Researcher: Which surface of the Hyphomicrobiales heme-binding protein does this 72-residue minibinder cover?

The target sequence is: MSELTLDKAQKILTDTLADARTKGFKPMAVAVLDARGALVSFAAEDGSSAARWKVALGKAQGTIALGIGSRKIGTMAVERPHFIGALNHLVAEGIVPVAGGVLIKDAQGKIIGAVGVSGDTSDNDELMAVEAIKAAGFTADGG

The starting binder is: SREIIRNLLRSYLRATGDPALADVDVPERFVDEIEALAERSGGETAETLAEKLRAVRERYYRSVRAARRRRQ

Modeller: It covers a mostly helical, largely nonpolar patch. Binder helix 1 lies along target I64 to I68 and reaches M76 and L87, while helices 2 and 3 meet the target helix carrying H82, F83, A86 and L90. All structures and effects on binding here are computed, not measured. Each variant is compared with the parent sequence, the best design up to that point.

Researcher: Binder Y12, in helix 1, has no consistent target contact. What does Y12F do?

Modeller: Predicted affinity increases, and this variant becomes the parent sequence. F12 rests against target L90, probably because a ring without the hydroxyl suits a nonpolar neighbour. Binder A38 and S41 also gain backbone hydrogen bonds to target R80 and H82, though some contacts elsewhere disappear.

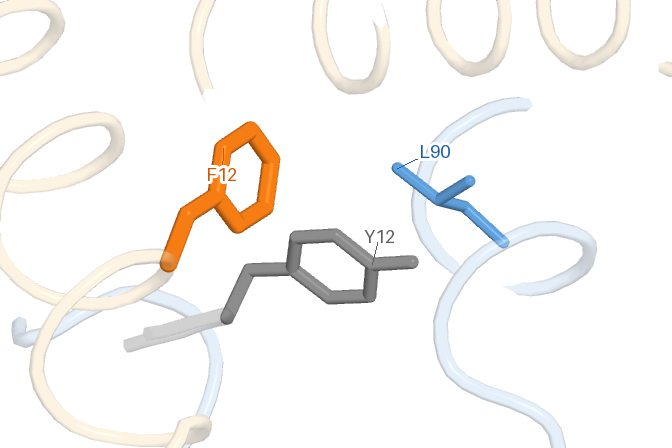
Y12F beside target L90, with the old side chain gray, the new one orange and the target blue. Dashes in these pictures mark polar contacts in a single prediction; the text goes by what most predictions agree on, which may be fewer bonds.

Researcher: What about L8F with L53E? Binder L8, in helix 1, touches target L66 and L87, and binder L53, in helix 3, touches target F83.

Modeller: The pair is predicted to diminish binding greatly, and no reliable bound arrangement emerges. The ring may crowd the interface, or the charge may be costly to bury, but these effects cannot be separated.

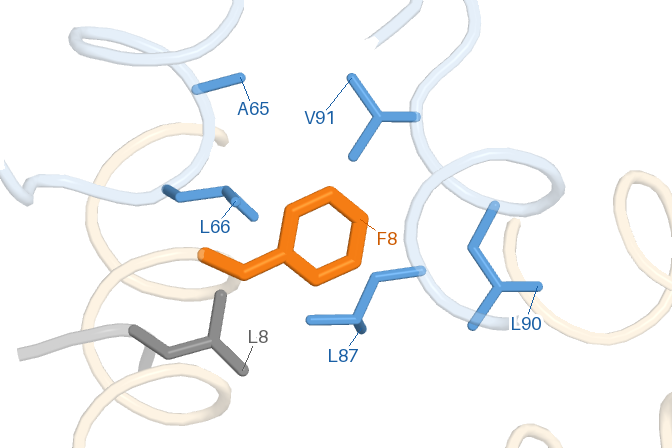
L8F among target A65, L66, L87, L90 and V91.

Researcher: And L49V, where the helix 3 leucine lies against target H82 and A86?

Modeller: It is predicted to boost binding and is carried forward. V49 contacts target F83 and A86, and binder N7 gains a hydrogen bond to the backbone of target L66, while binder S11 and R14 lose their hydrogen bonds. The shorter side chain may let the helices settle more snugly.

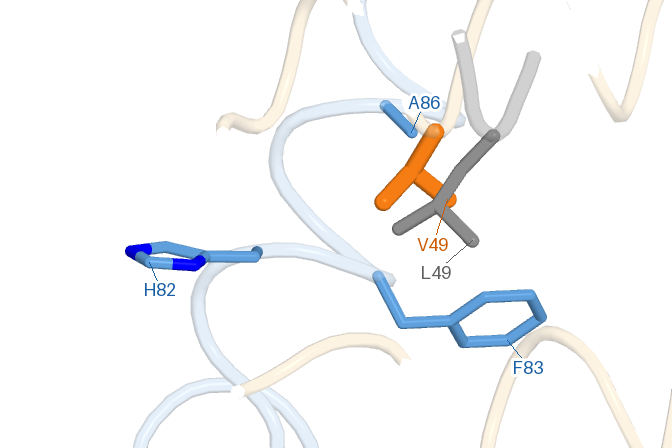
L49V with target H82, F83 and A86.

Researcher: In helix 2, A38 touches target R80 and F83. How does A38Q fare?

Modeller: Predicted affinity is about the same, so alanine stays. Glutamine keeps both neighbours, suggesting there is room here. Binder E39 gains a salt bridge to target R80, without evident benefit.

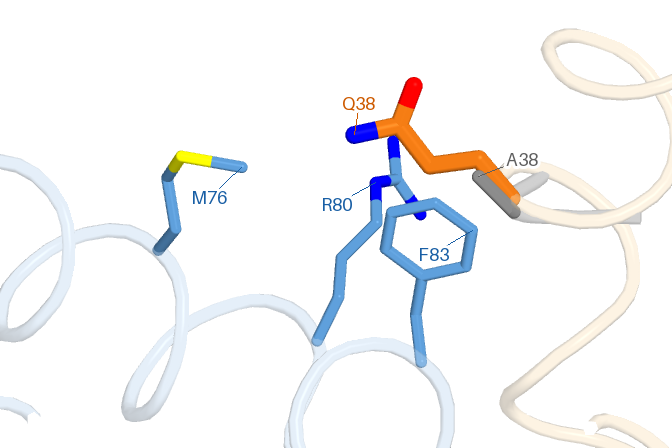
A38Q near target M76, R80 and F83.

Researcher: What happens with I4W plus E44M? I4, in helix 1, contacts target L66, I68 and M76, while binder loop residue E44 makes a backbone hydrogen bond to target H82.

Modeller: Predicted affinity increases, and both replacements enter the parent sequence. W4 spans target I68, M76 and F83, and M44 keeps the backbone bond. The broad indole plausibly covers this nonpolar patch better, although neither replacement can be credited alone.

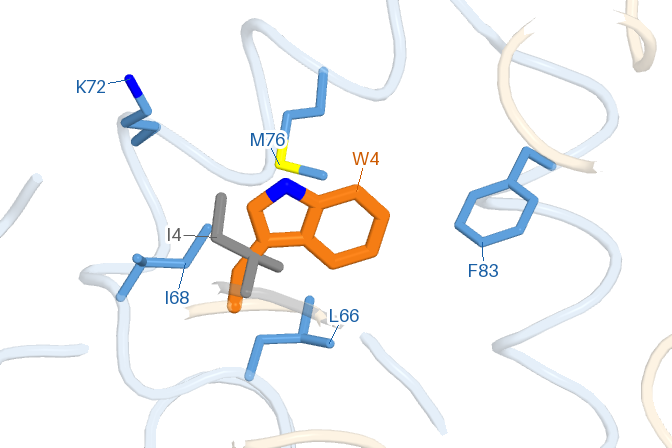
I4W among target L66, I68, K72, M76 and F83.

Researcher: S41, in binder helix 2, sits against target F83. What does S41H do?

Modeller: It is predicted to diminish binding, so serine remains. Histidine gives up that contact and only grazes target H82, perhaps because its ring cannot fit where serine does.

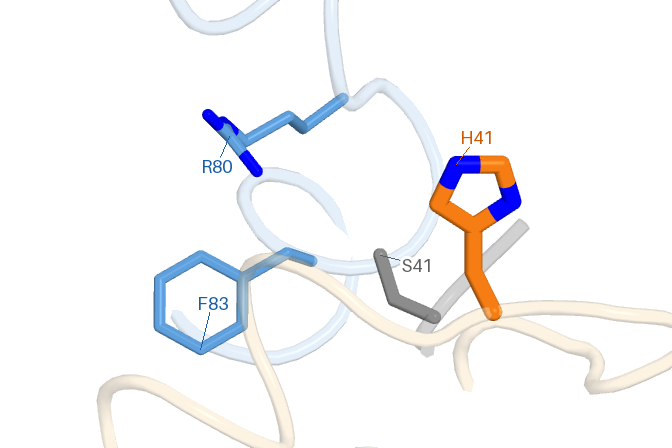
S41H near target R80 and F83.

Researcher: And N7R? This helix 1 asparagine touches target L66 and G67 and hydrogen-bonds to the L66 backbone.

Modeller: Here predicted affinity decreases. Arginine keeps those neighbours but bonds to the backbone of target I64 instead, and binder L8 loses its backbone bond to target A65. The longer side chain may nudge helix 1 out of place, and it is not adopted.

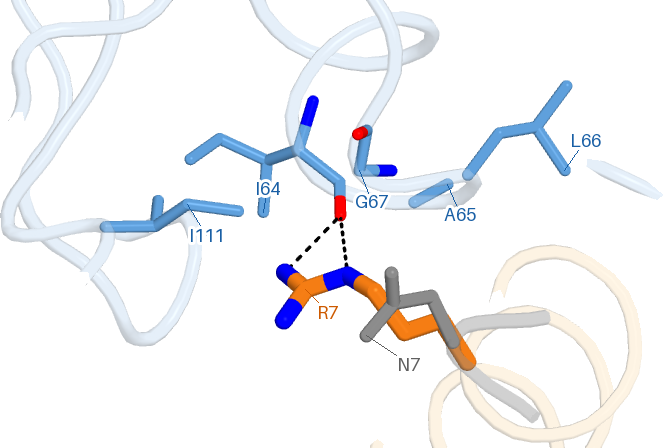
N7R beside target I64, A65, L66, G67 and I111.

Researcher: How about L8Y with E39A? Binder L8 contacts target A65, L66 and L87, whereas E39, in helix 2, just brushes target R80.

Modeller: Predicted affinity decreases sharply, and the binder has no dependable placement. A bulky, hydroxyl-bearing ring between the target leucines is a likely cause, though E39A may contribute. The parent sequence stands.

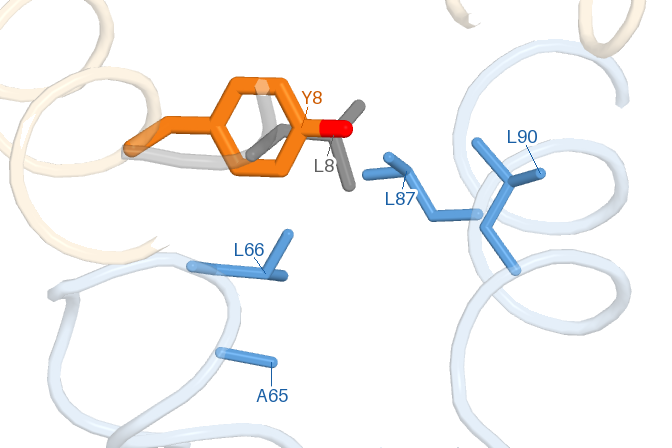
L8Y among target A65, L66, L87 and L90.

Researcher: Binder V49 rests on target F83 and A86. What follows from V49W?

Modeller: A large decrease in predicted affinity, so valine stays. Tryptophan adds contact with target H82, but binder I34 and S41 leave target F83, and binder M44 loses its backbone bond. The big ring probably props helix 2 and the loop away from the target.

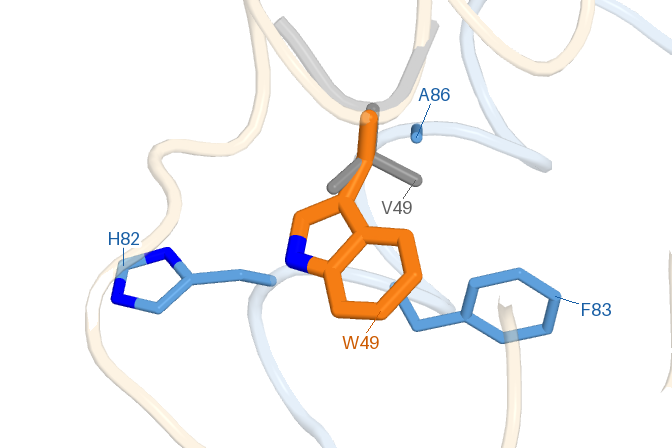
V49W with target H82, F83 and A86.

Researcher: What of I34Y with R54E? I34, in helix 2, meets target F83, and R54, in helix 3, meets target L90.

Modeller: Together they are predicted to diminish binding substantially, and neither is kept. Y34 only skims target F83 and L90, and E54 scarcely reaches L90. Looser nonpolar packing at either position could be responsible.

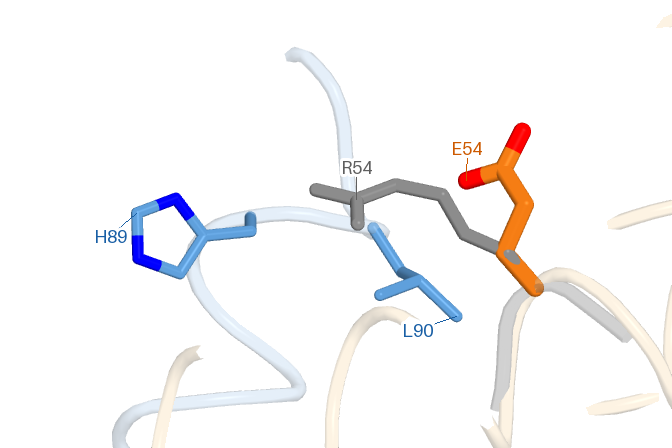
R54E beside target H89 and L90.

Researcher: Binder F12 lies against target L90. What does F12Y do in the current parent sequence?

Modeller: Predicted affinity decreases, so phenylalanine is retained. Tyrosine again finds no lasting target contact. Seeing the exchange in both directions supports the idea that the hydroxyl is unwelcome beside this leucine.

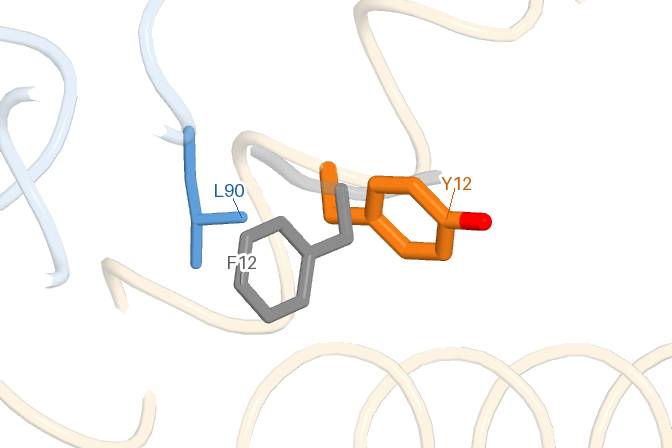
F12Y beside target L90.

Researcher: And M44Y, at the loop residue with a backbone hydrogen bond to target H82?

Modeller: Predicted binding is essentially unchanged, and methionine stays. The bond persists with glutamate, methionine or tyrosine, so the side chain probably matters little.

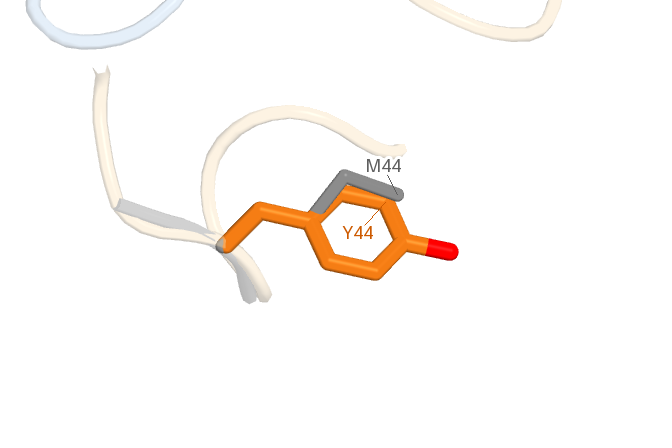
M44Y, with no target residue close enough to be drawn.

Researcher: S11, in helix 1, touches target A65, and binder L53 now touches target F83 and L87. How does S11V with L53Y fare?

Modeller: This variant is predicted to diminish binding severely and is set aside. Its position on the target is uncertain. Tyrosine may be too large for the leucine's space, or valine may crowd target A65.

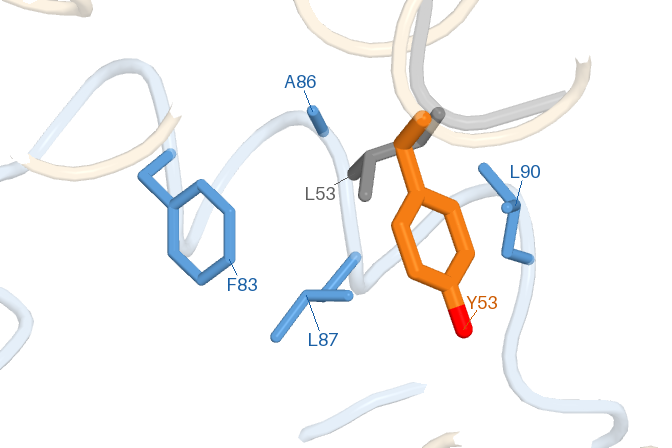
L53Y laid onto the parent sequence's pose, with target F83, A86, L87 and L90.

Researcher: What about N7E with A46P? Binder N7 contacts target L66 and G67, and A46, early in helix 3, contacts target H82.

Modeller: Predicted affinity holds roughly level, leaving the parent sequence unchanged. Both new residues keep those neighbours. E7 lacks asparagine's hydrogen bond, but binder S11 gains one to the backbone of target A65, which may compensate.

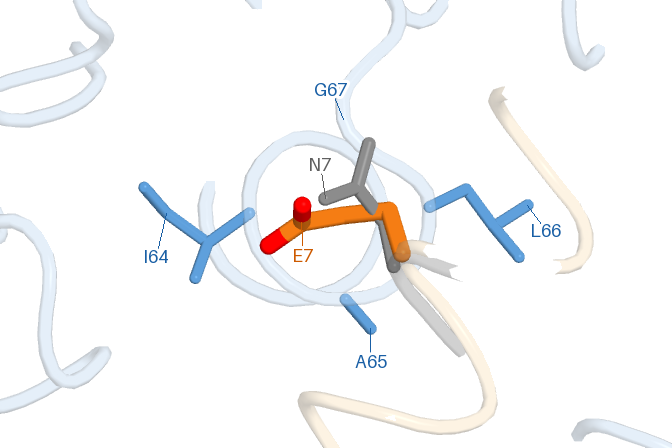
N7E beside target I64, A65, L66 and G67.

Researcher: And N7Y with L53V, replacing the asparagine beside target L66 and G67 and the leucine against target F83 and L87?

Modeller: Predicted affinity decreases steeply, with no trustworthy complex to inspect, and the pair is dropped. Valine might fall short of the target's nonpolar surface, or tyrosine might be too bulky against its backbone.

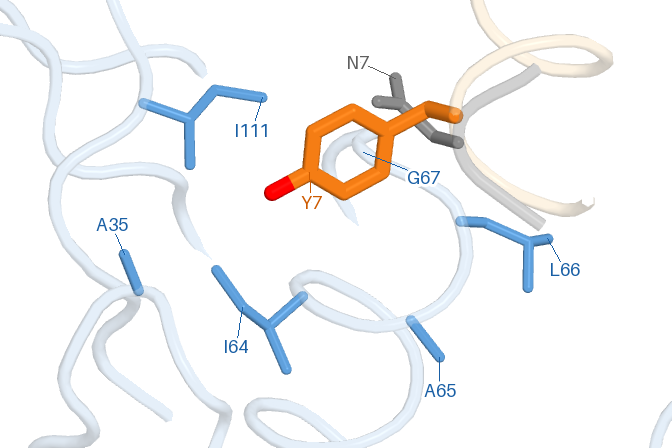
N7Y near target A35, I64 to G67, and I111.

Researcher: What does L8V with L53Q do? These leucines both touch target L87, with L8 also against target L66 and L53 against target F83.

Modeller: The replacements are predicted to diminish binding greatly, so both leucines remain. No binding mode is clearly defined. Shortening one side chain and making the other polar probably disrupts the hydrophobic centre, though each one's share is unknown.

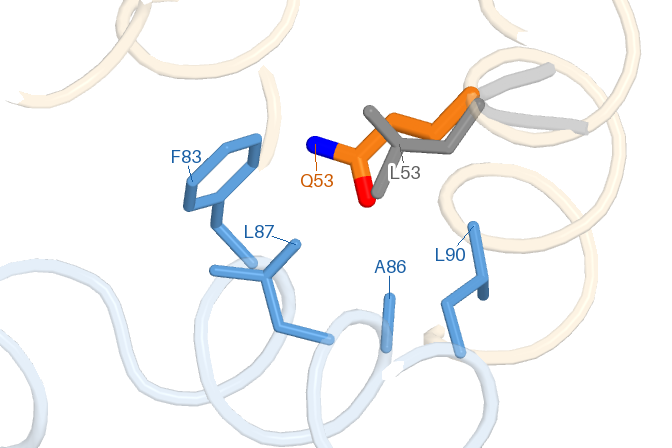
L53Q laid onto the parent sequence's pose, with target F83, A86, L87 and L90.

Researcher: Binder I34 sits against target F83. What is the effect of I34Q?

Modeller: Predicted affinity decreases by a wide margin, and isoleucine stays. Glutamine makes no stable target contact. Since this replacement comes alone, it suggests that nonpolar packing from this position onto the target's ring matters considerably.

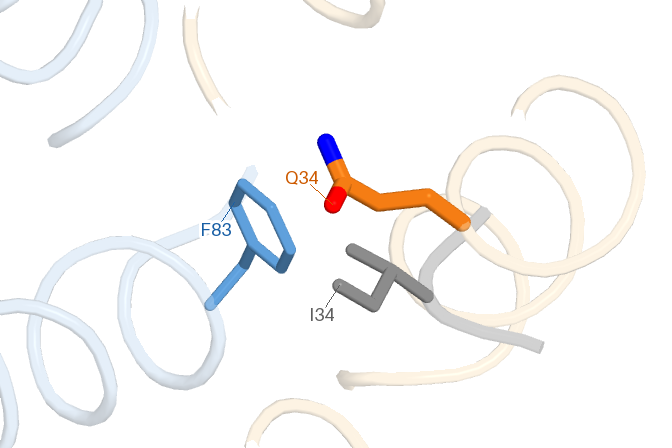
I34Q beside target F83.

Researcher: Which design is best overall?

Modeller: The one carrying I4W, Y12F, E44M and L49V. Its predicted affinity is far above the starting binder's, and its interface is modelled with confidence.

Its sequence is: SREWIRNLLRSFLRATGDPALADVDVPERFVDEIEALAERSGGMTAETVAEKLRAVRERYYRSVRAARRRRQ

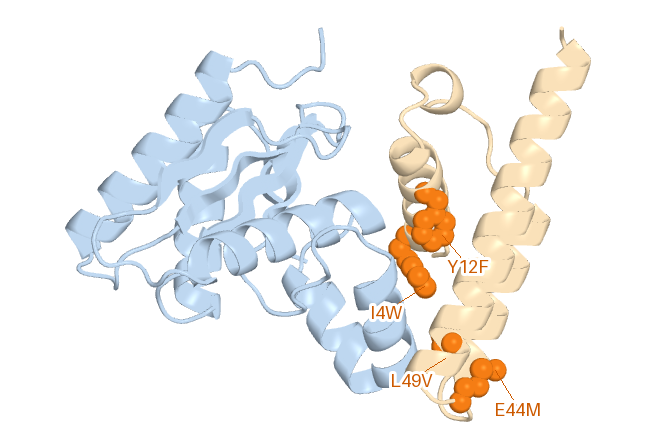
The final complex, with the target pale blue, the binder pale orange and the side chains that differ from the start as orange spheres.

Researcher: What does this target want from a binder?

Modeller: The predictions favor closely fitted nonpolar side chains around target F83, L87 and L90. On the binder, the clearest cases are isoleucine at 34 and a compact valine at 49, both against target F83, and phenylalanine at 12, against target L90. Leucines at 8 and 53 and tryptophan at 4 also appear to carry the interface, though that evidence comes from paired replacements.

Around this centre, the predictions favor modest polar residues on the binder, with asparagine at 7 bonding to the target backbone and serine at 41. Binder positions 38 and 44 are more tolerant.

They disfavor a hydroxyl on the ring at 12, a polar residue at 34, extra bulk at 41 or 49, and arginine at 7. Every variant that alters binder L8 or L53 also loses much of its predicted affinity, so those leucines are best left in place.